# Substitutions in a nanobody modelled against a Flavisolibacter four-helix bundle protein

The starting design was a 125-residue nanobody (VHH) for which no binding pose could be predicted with confidence. Its target was a four-helix bundle protein from Flavisolibacter, possibly a single domain of it.

Target: MPIQPAYKTLDVYYLSKRLVVACYELTHDLPPEEKTNLVQYIRNAGVTVHLNIAQGGFFKKKKKRKQFIKTVKNALVVLDTAVQVLIEVKLVPTEKASELRELASACYTFFDDLKKQK

Starting design: DVQLVESGGGLVQPGGSLRLSCAASGRIDSSTAFGWFRQAPGKAREFVVAIIPLDVTYDAVSLEGRFTISRDNAKNTVYLQINSLRPEDTAVYYCASAPPRVYYSSSDEDDMDYWGQGTLVTVSS

A model of the two together, with the target as the first chain:
């Protein structure tokens, strides 16, 4: 049987898909020594966000999505922290990271507002 | 309170292109999601393409990327570019909008709050 496409209909699924792309774009031109360091942290975090949003979207009930939402929020914190390190060590200027940080913030807000709205 | 008015429909040849417009007014900001839907004669209304916050877009996979959404925030207008038109694209095209919400889908017509009256696109055979 084909996998039900419910998770591919959520707006947050597509928002996080763009986030993964932004993670790859930001890290594309980093020095080779970062390929086993900050590049891995950022790309892994972005992929973790996207994959767990898809997995959570597989379940229709919000309470069954809880573990995937927690993983997504944790990965977004890792991602934001790793991007801040890139800026602090001057490997990327602040303005170059702005799209990624806006996307990460938008993704986080989707799930943070869920708690407040119940 | 959002009002949506579609325009730009008409008769086109197969293989041609057409741009539809959706003029939006009321409580709209950059976080408002918009979608295009269509209803062919005798069929259920179906999702075409959506634009969500940060101008992220997605479309119905069955449409093979022939439909592109964009928006001009200065004019409060959303556009649908339709390329490589086929006779099966003949339908009334609707613009719809919703504010951002958790676990909402702009591809689900039941999740959209406001609708336009539609504009007819006819692709000749």
């Amino acid at each position: 049987m084909p996998i039900q496409p419910a998770y591919k209909t959520l707006d947050v699924y597509y928002l996080s898909k763009r986030l993964v792309v932004a993670c790859y774009e930001l890290t594309h031109d980093l020095p080779p020594e970062e390929k086993t360091n900050l590049v891995q942290y950022i790309r892994n975090a972005g992929v973790t966000v996207h994959l767990n949003i898809a997995q959570g979207g597989f379940f229709k009930k919000k309470k069954k999505r809880k573990q995937f939402i927690k993983t997504v929020k944790n990965a977004l914190v890792v991602l934001d922290t790793a991007v801040q390190v890139l800026i602090e060590v001057k490997l990327v200027p602040t303005e170059k990271a702005s799209e990624l940080r806006e996307l990460a913030s938008a993704c986080y807000t989707f799930f943070d507002d869920l708690k407040k709205q119940k | 309170d959002v009002q949506l008015v579609e325009s730009g429909g008409g008769l086109v040849q197969p293989g041609g292109s057409l741009r539809l417009s959706c003029a939006a007014s009321g409580r709209i900001d950059s976080s408002t999601a918009f979608g295009w839907f269509r209803q062919a004669p005798g069929k259920a209304r179906e999702f075409v393409v959506a634009i969500i916050p940060l101008d992220v877009t997605y479309d119905a996979v069955s449409l093979e990327g022939r439909f592109t959404i964009s928006r001009d925030n200065a004019k409060n207008t959303v556009y649908l570019q339709i390329n490589s038109l086929r006779p099966e694209d003949t339908a009334v095209y609707y613009c719809a909008s919703a504010p951002p919400r958790v676990y909402y889908s702009s591809s689900d017509e039941d999740d959209m709050d406001y609708w336009g009256q539609g504009t007819l696109v006819t692709v000749s055979s």

All structures and changes in binding were computed, not measured. Each mutant was built on and compared with the template, the best design up to that point. Substitutions were made in the binder, and numbering is sequential along each chain rather than by an antibody scheme.

## Y to W at position 103, Y to K at position 104

This CDR3 mutant ranked worse than the starting design. Neither had a reliable pose, so contacts could not explain the difference.

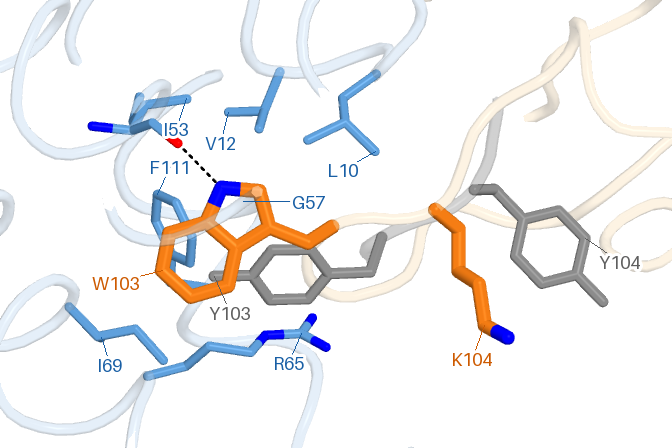
Y to W at position 103 and Y to K at 104, with old side chains gray, new ones orange and target residues, including L10, R65 and F111, blue. Each close-up shows one of several predicted models, with close polar atoms joined by dashes; some don't hold up in repeat predictions, and the text doesn't count them.

## L to I at position 54, Y to D at 104, S to A at 105, S to E at 107

Predicted binding was weaker. The substitutions reshaped a CDR2 side chain and added two acids to CDR3, but the pose remained uncertain and no cause could be assigned.

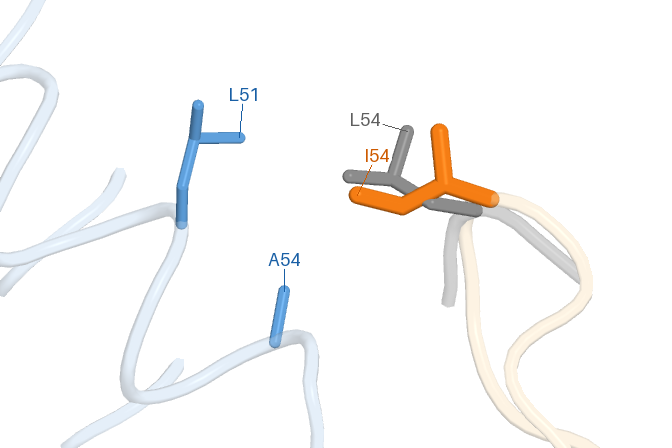
L to I at position 54, with target L51 and A54 and the old binder overlaid on the new pose.

## Y to F at position 58, S to L at position 105

This mutant was a poorer predicted binder. It lacked one hydroxyl in CDR2 and another in CDR3, and again had no dependable pose to interpret.

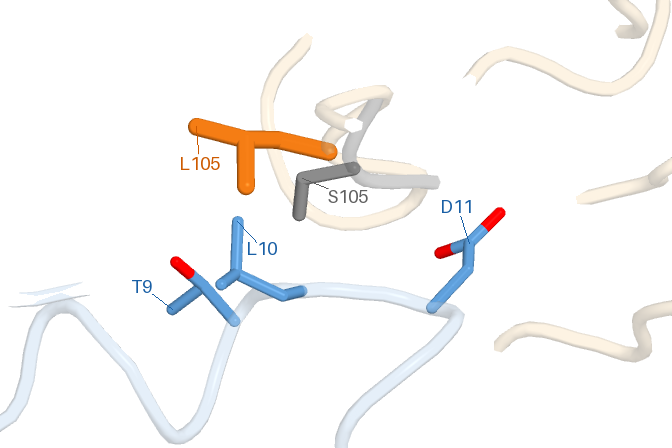
S to L at position 105, with target T9, L10 and D11.

## P to A at position 100, Y to K at position 104

The pair was predicted to be beneficial and became the template. A defined pose emerged, with binder A100 resting against target F110 and binder K104 forming a backbone-to-backbone hydrogen bond with target D11. Lysine had not helped alongside W103 earlier, so removing proline's constraint on CDR3 may have mattered, though neither substitution was tested alone.

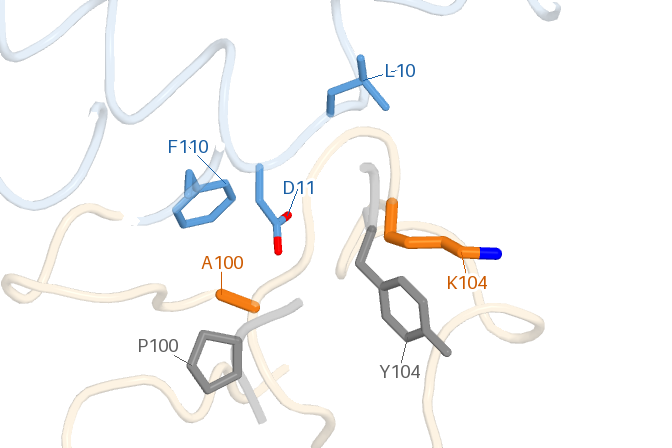
P to A at position 100 and Y to K at 104, with target L10, D11 and F110.

## Y to N at position 103, S to R at position 106

These substitutions were predicted to weaken binding. Binder Y103 had lain against target L10, G57, R65 and F111, whereas the small, polar asparagine only grazed L10. At binder position 106, arginine kept the backbone hydrogen bond to target D11 and replaced serine's side-chain bond with packing and a salt bridge. That charge pair apparently could not offset the lost aromatic packing.

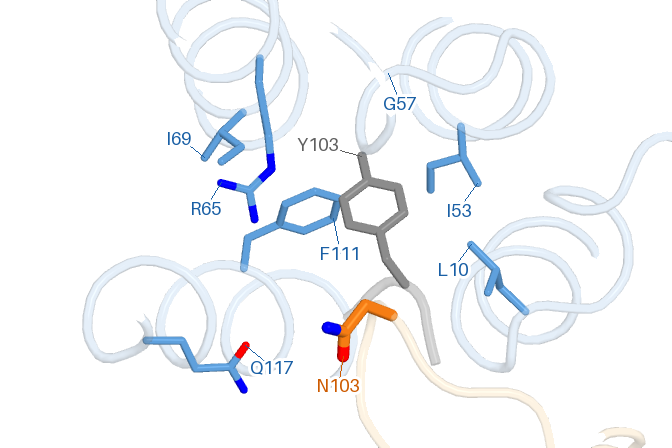
Y to N at position 103, with target L10, G57, R65 and F111.

## P to G at position 53, A to K at 98, A to L at 100, M to L at 112

The mutant ranked far worse, and its pose became uncertain. In the template, binder P53 had only brushed target L15, and binder A98 and M112 had no stable contacts. Leucine may have been too bulky where binder A100 met target F110, but the other substitutions could have contributed.

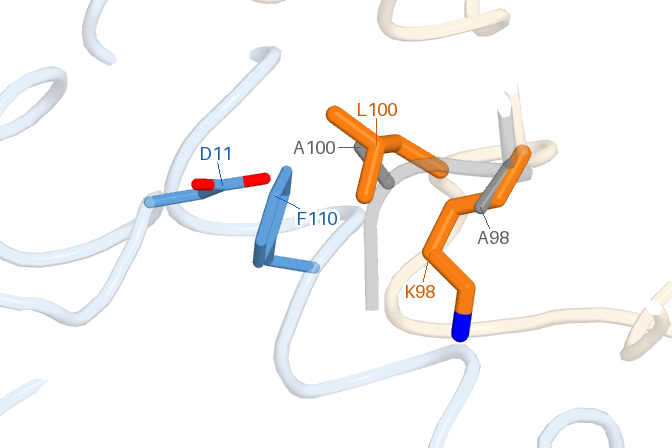
A to L at position 100 and A to K at 98, overlaid on the earlier pose, with target D11 and F110.

## Y to A at position 103, S to Y at position 105

Predicted binding was much weaker, with no reliable pose. Alanine removed the ring that had covered target L10, G57, R65 and F111. Tyrosine added bulk where binder S105 had packed against target T9 and hydrogen-bonded to its backbone. Either loss could have unseated CDR3.

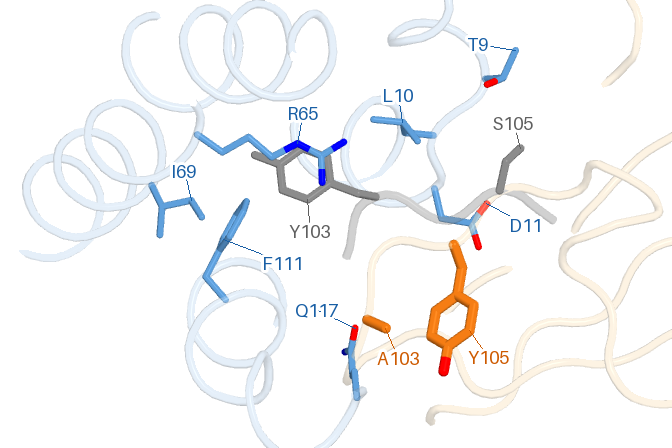
Y to A at position 103 and S to Y at 105, overlaid on the earlier pose, with target T9, L10, R65 and F111.

## L to I at position 54, V to L at 56, V to L at 102, S to Y at 106

This set was predicted to be strongly deleterious and left the pose unresolved. In CDR2, L54 had contacted target E102 and L103, and V56 had contacted target Y14, L15 and R18. In CDR3, V102 had packed against target F110, F111 and L114, and S106 had hydrogen-bonded to target D11. Three of these side chains grew, so crowding was a plausible cause.

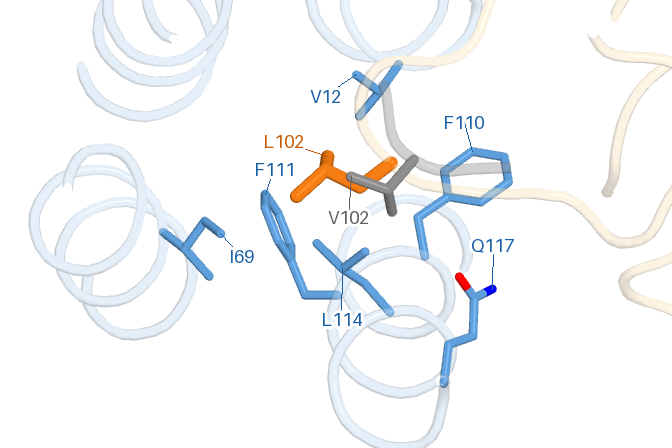
V to L at position 102, with target F110, F111 and L114.

## V to G at position 102, M to L at position 112

This mutant was a much better predicted binder and became the template. Binder position 102 gave up valine's packing and its backbone hydrogen bond to target Q117, and glycine instead bonded backbone to backbone with target F110. Packing between binder S105 and target T9 was also lost. Binder position 112 had no stable contact before or after, suggesting that the gain came from glycine letting the loop approach the helix closely.

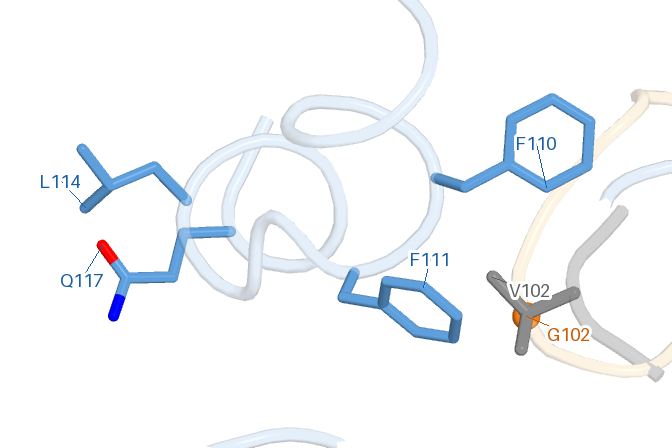
V to G at position 102, with target F110, F111, L114 and Q117.

## L to F at position 54, Y to N at position 58

The mutant ranked worse. Binder F54 kept leucine's contacts with target E102 and L103, reached L15 and A106, and made a backbone hydrogen bond to R18, but binder I52 and V56 lost contact with target L15. Binder N58 still packed against target Y14 and now hydrogen-bonded to it, but lacked tyrosine's bonds to target D11 and the T9 backbone. The losses seemingly outweighed the additions.

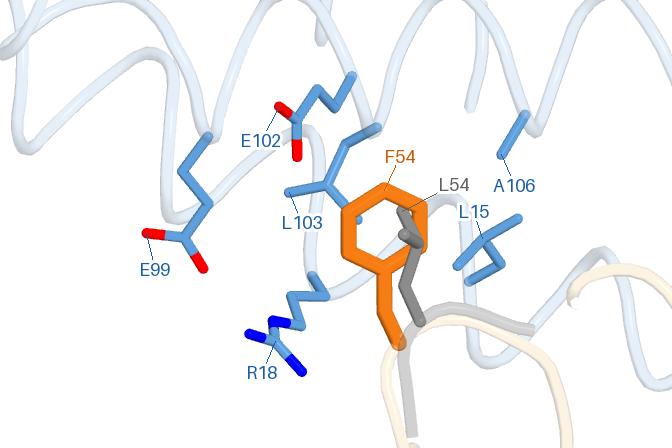
L to F at position 54, with target L15, R18, E102, L103 and A106.

## A to D at position 100, S to R at position 106

Predicted binding fell sharply, and the pose was no longer dependable. Aspartate put a charge where alanine had met the nonpolar ring of target F110, probably a poor match. Arginine again displaced a serine bonded to target D11 and may have shared the blame.

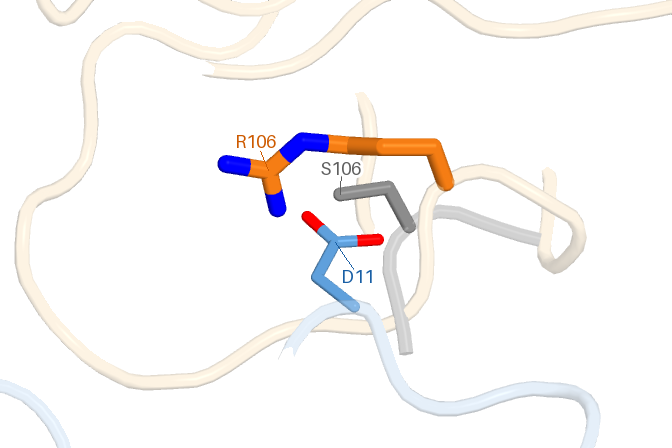
S to R at position 106, with target D11.

## P to I at position 53, A to K at 98, Y to W at 103, L to M at 112

Together these were predicted to strengthen binding, and all were carried into the template. Binder I53 packed against target L15 and A106, whereas proline had contacted F110. Binder K98 formed a salt bridge with target D11 that alanine could not make. Binder W103 retained tyrosine's contacts with target L10, V12, G56, G57, R65 and F111, and its larger ring also reached I69.

The restored binder M112 had no stable contact. Binder S105 regained its packing against target T9, while binder I52 left target L15. No substitution could be credited alone, and both K98 and W103 had appeared in poorer mutants, so context probably mattered.

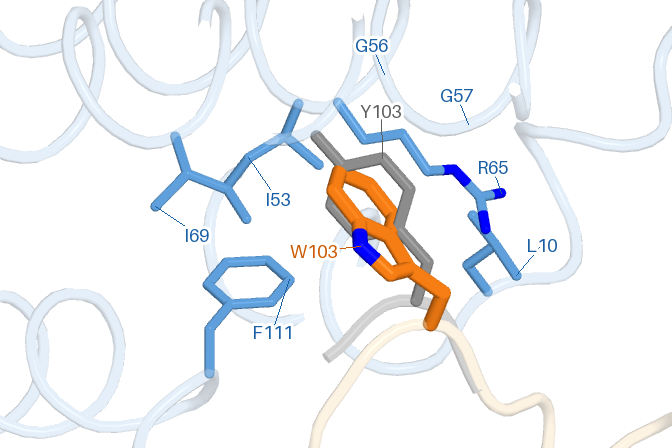
Y to W at position 103, with target L10, G56, G57, R65, I69 and F111.

## I to M at position 52, G to S at position 102

This mutant was a much poorer predicted binder. Binder M52 packed against target D11 as isoleucine had. Binder S102 touched target F111 but lost glycine's backbone bond to F110, suggesting that even a small side chain could disturb this close approach.

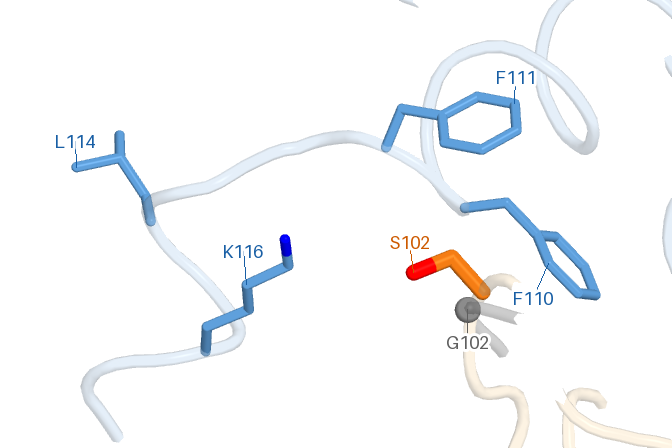
G to S at position 102, with target F110, F111 and L114.

## I to K at position 52, V to M at 56, G to V at 102, W to H at 103

The combination ranked far worse and had no reliable pose. It altered CDR2 residues that had packed against target D11, Y14, L15 and R18. It also removed the glycine bonded to target F110 and shrank the broadly packed ring beside it in CDR3. These effects could not be separated.

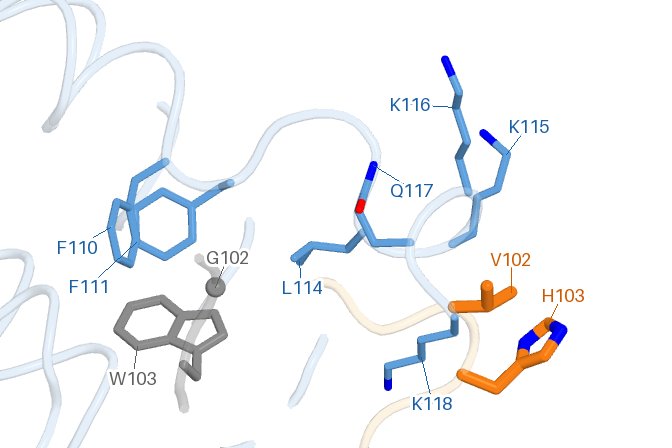
W to H at position 103 and G to V at 102, overlaid on the earlier pose, with target F110, F111 and L114.

## I to L at position 52, S to R at position 105

The pair was predicted to be deleterious. Binder L52 preserved the packing against target D11. Binder R105 still lay against target T9 and L10 but lacked serine's hydrogen bond to the T9 backbone, the likeliest cost.

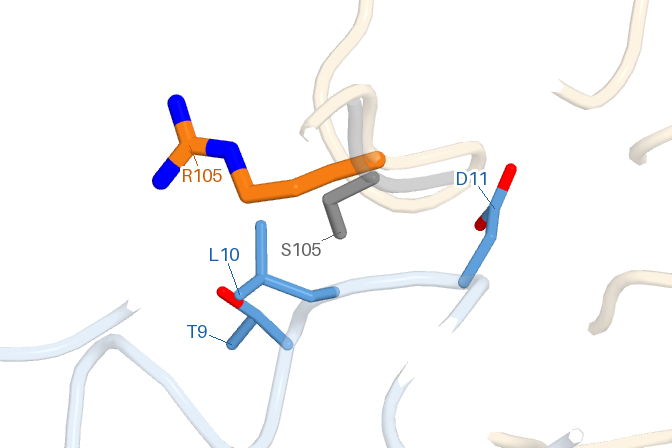
S to R at position 105, with target T9, L10 and D11.

## Y to F at position 58, K to R at position 98

Predicted binding weakened. Binder R98 kept the salt bridge to target D11, and binder F58 stayed against target Y14. Without the hydroxyl, however, the bonds to target D11 and the T9 backbone disappeared, and binder S105 also lost contact with target L10. As with asparagine earlier, this pointed to the value of tyrosine's hydroxyl.

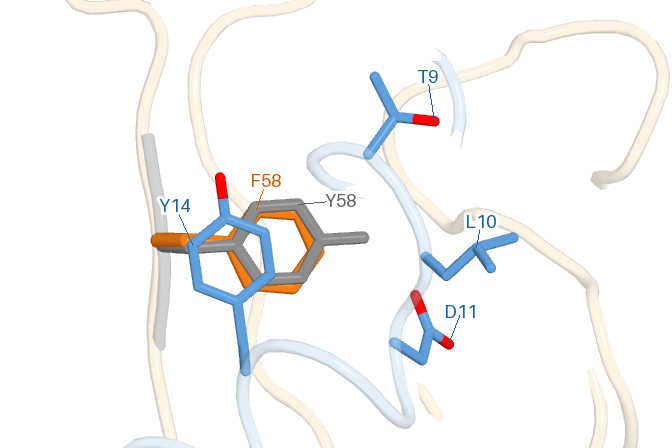
Y to F at position 58, with target T9, L10, D11 and Y14.

## I to N at position 53, K to N at 98, G to D at 102, S to D at 105

The mutant ranked far worse, and its pose shifted. Binder N53 only skimmed target L15 and A106, and binder N98 lost the salt bridge to target D11. Binder D102 kept the backbone bond to target F110, so that bond alone was not enough. Binder D105 still packed against target T9 and L10 and hydrogen-bonded to T9, but brought a negative charge near D11. Lost packing and charge repulsion probably both contributed.

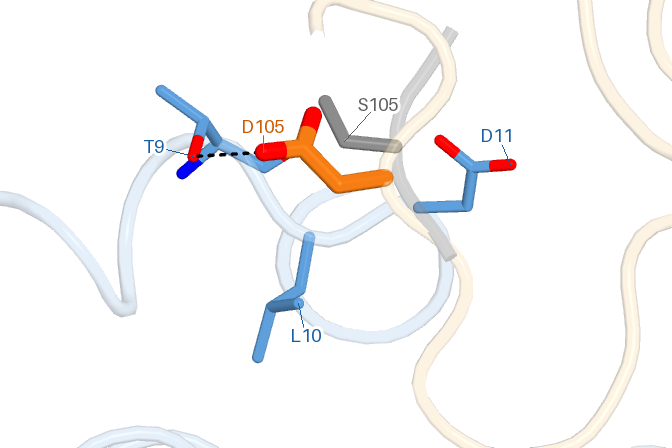
S to D at position 105, with target T9, L10 and D11.

## The best design and what the predictions favor

The best design carried I53, K98, A100, G102, W103 and K104 in place of the original residues. It ranked far better than the start and had a confidently predicted interface.

Final design: DVQLVESGGGLVQPGGSLRLSCAASGRIDSSTAFGWFRQAPGKAREFVVAIIILDVTYDAVSLEGRFTISRDNAKNTVYLQINSLRPEDTAVYYCASKPARGWKSSSDEDDMDYWGQGTLVTVSS

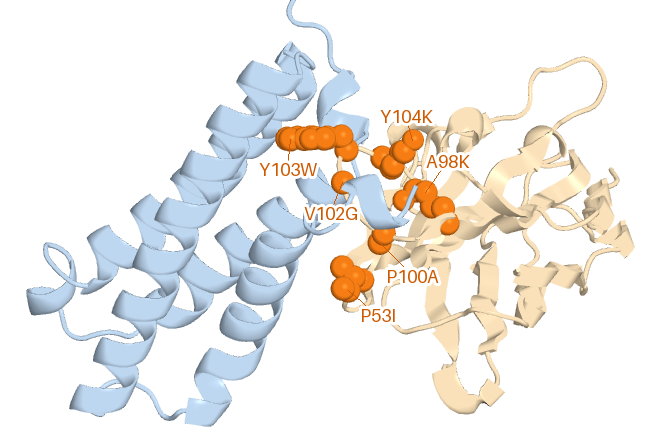
The final complex, with the target pale blue, the binder pale orange and side chains that differ from the start as orange spheres.

Although no substitution was tested alone, the predictions favor a polar network around target T9 and D11. On the binder, this comprises tyrosine at 58, serines at 105 and 106, a positive side chain at 98 (lysine in the best design) and the backbone of 104. Beside target F110, they favor alanine at binder position 100 and glycine at 102, followed by a large aromatic at 103 to cover target L10, V12, G56, G57, R65, I69 and F111. Aliphatic residues at binder positions 52, 53, 54 and 56 complete the interface, with 53 and 56 meeting target L15.

The predictions argue against bulk or charge at binder positions 100 and 102, a smaller residue at 103, removing the hydroxyls at 58, 105 and 106, and placing an acid near target D11.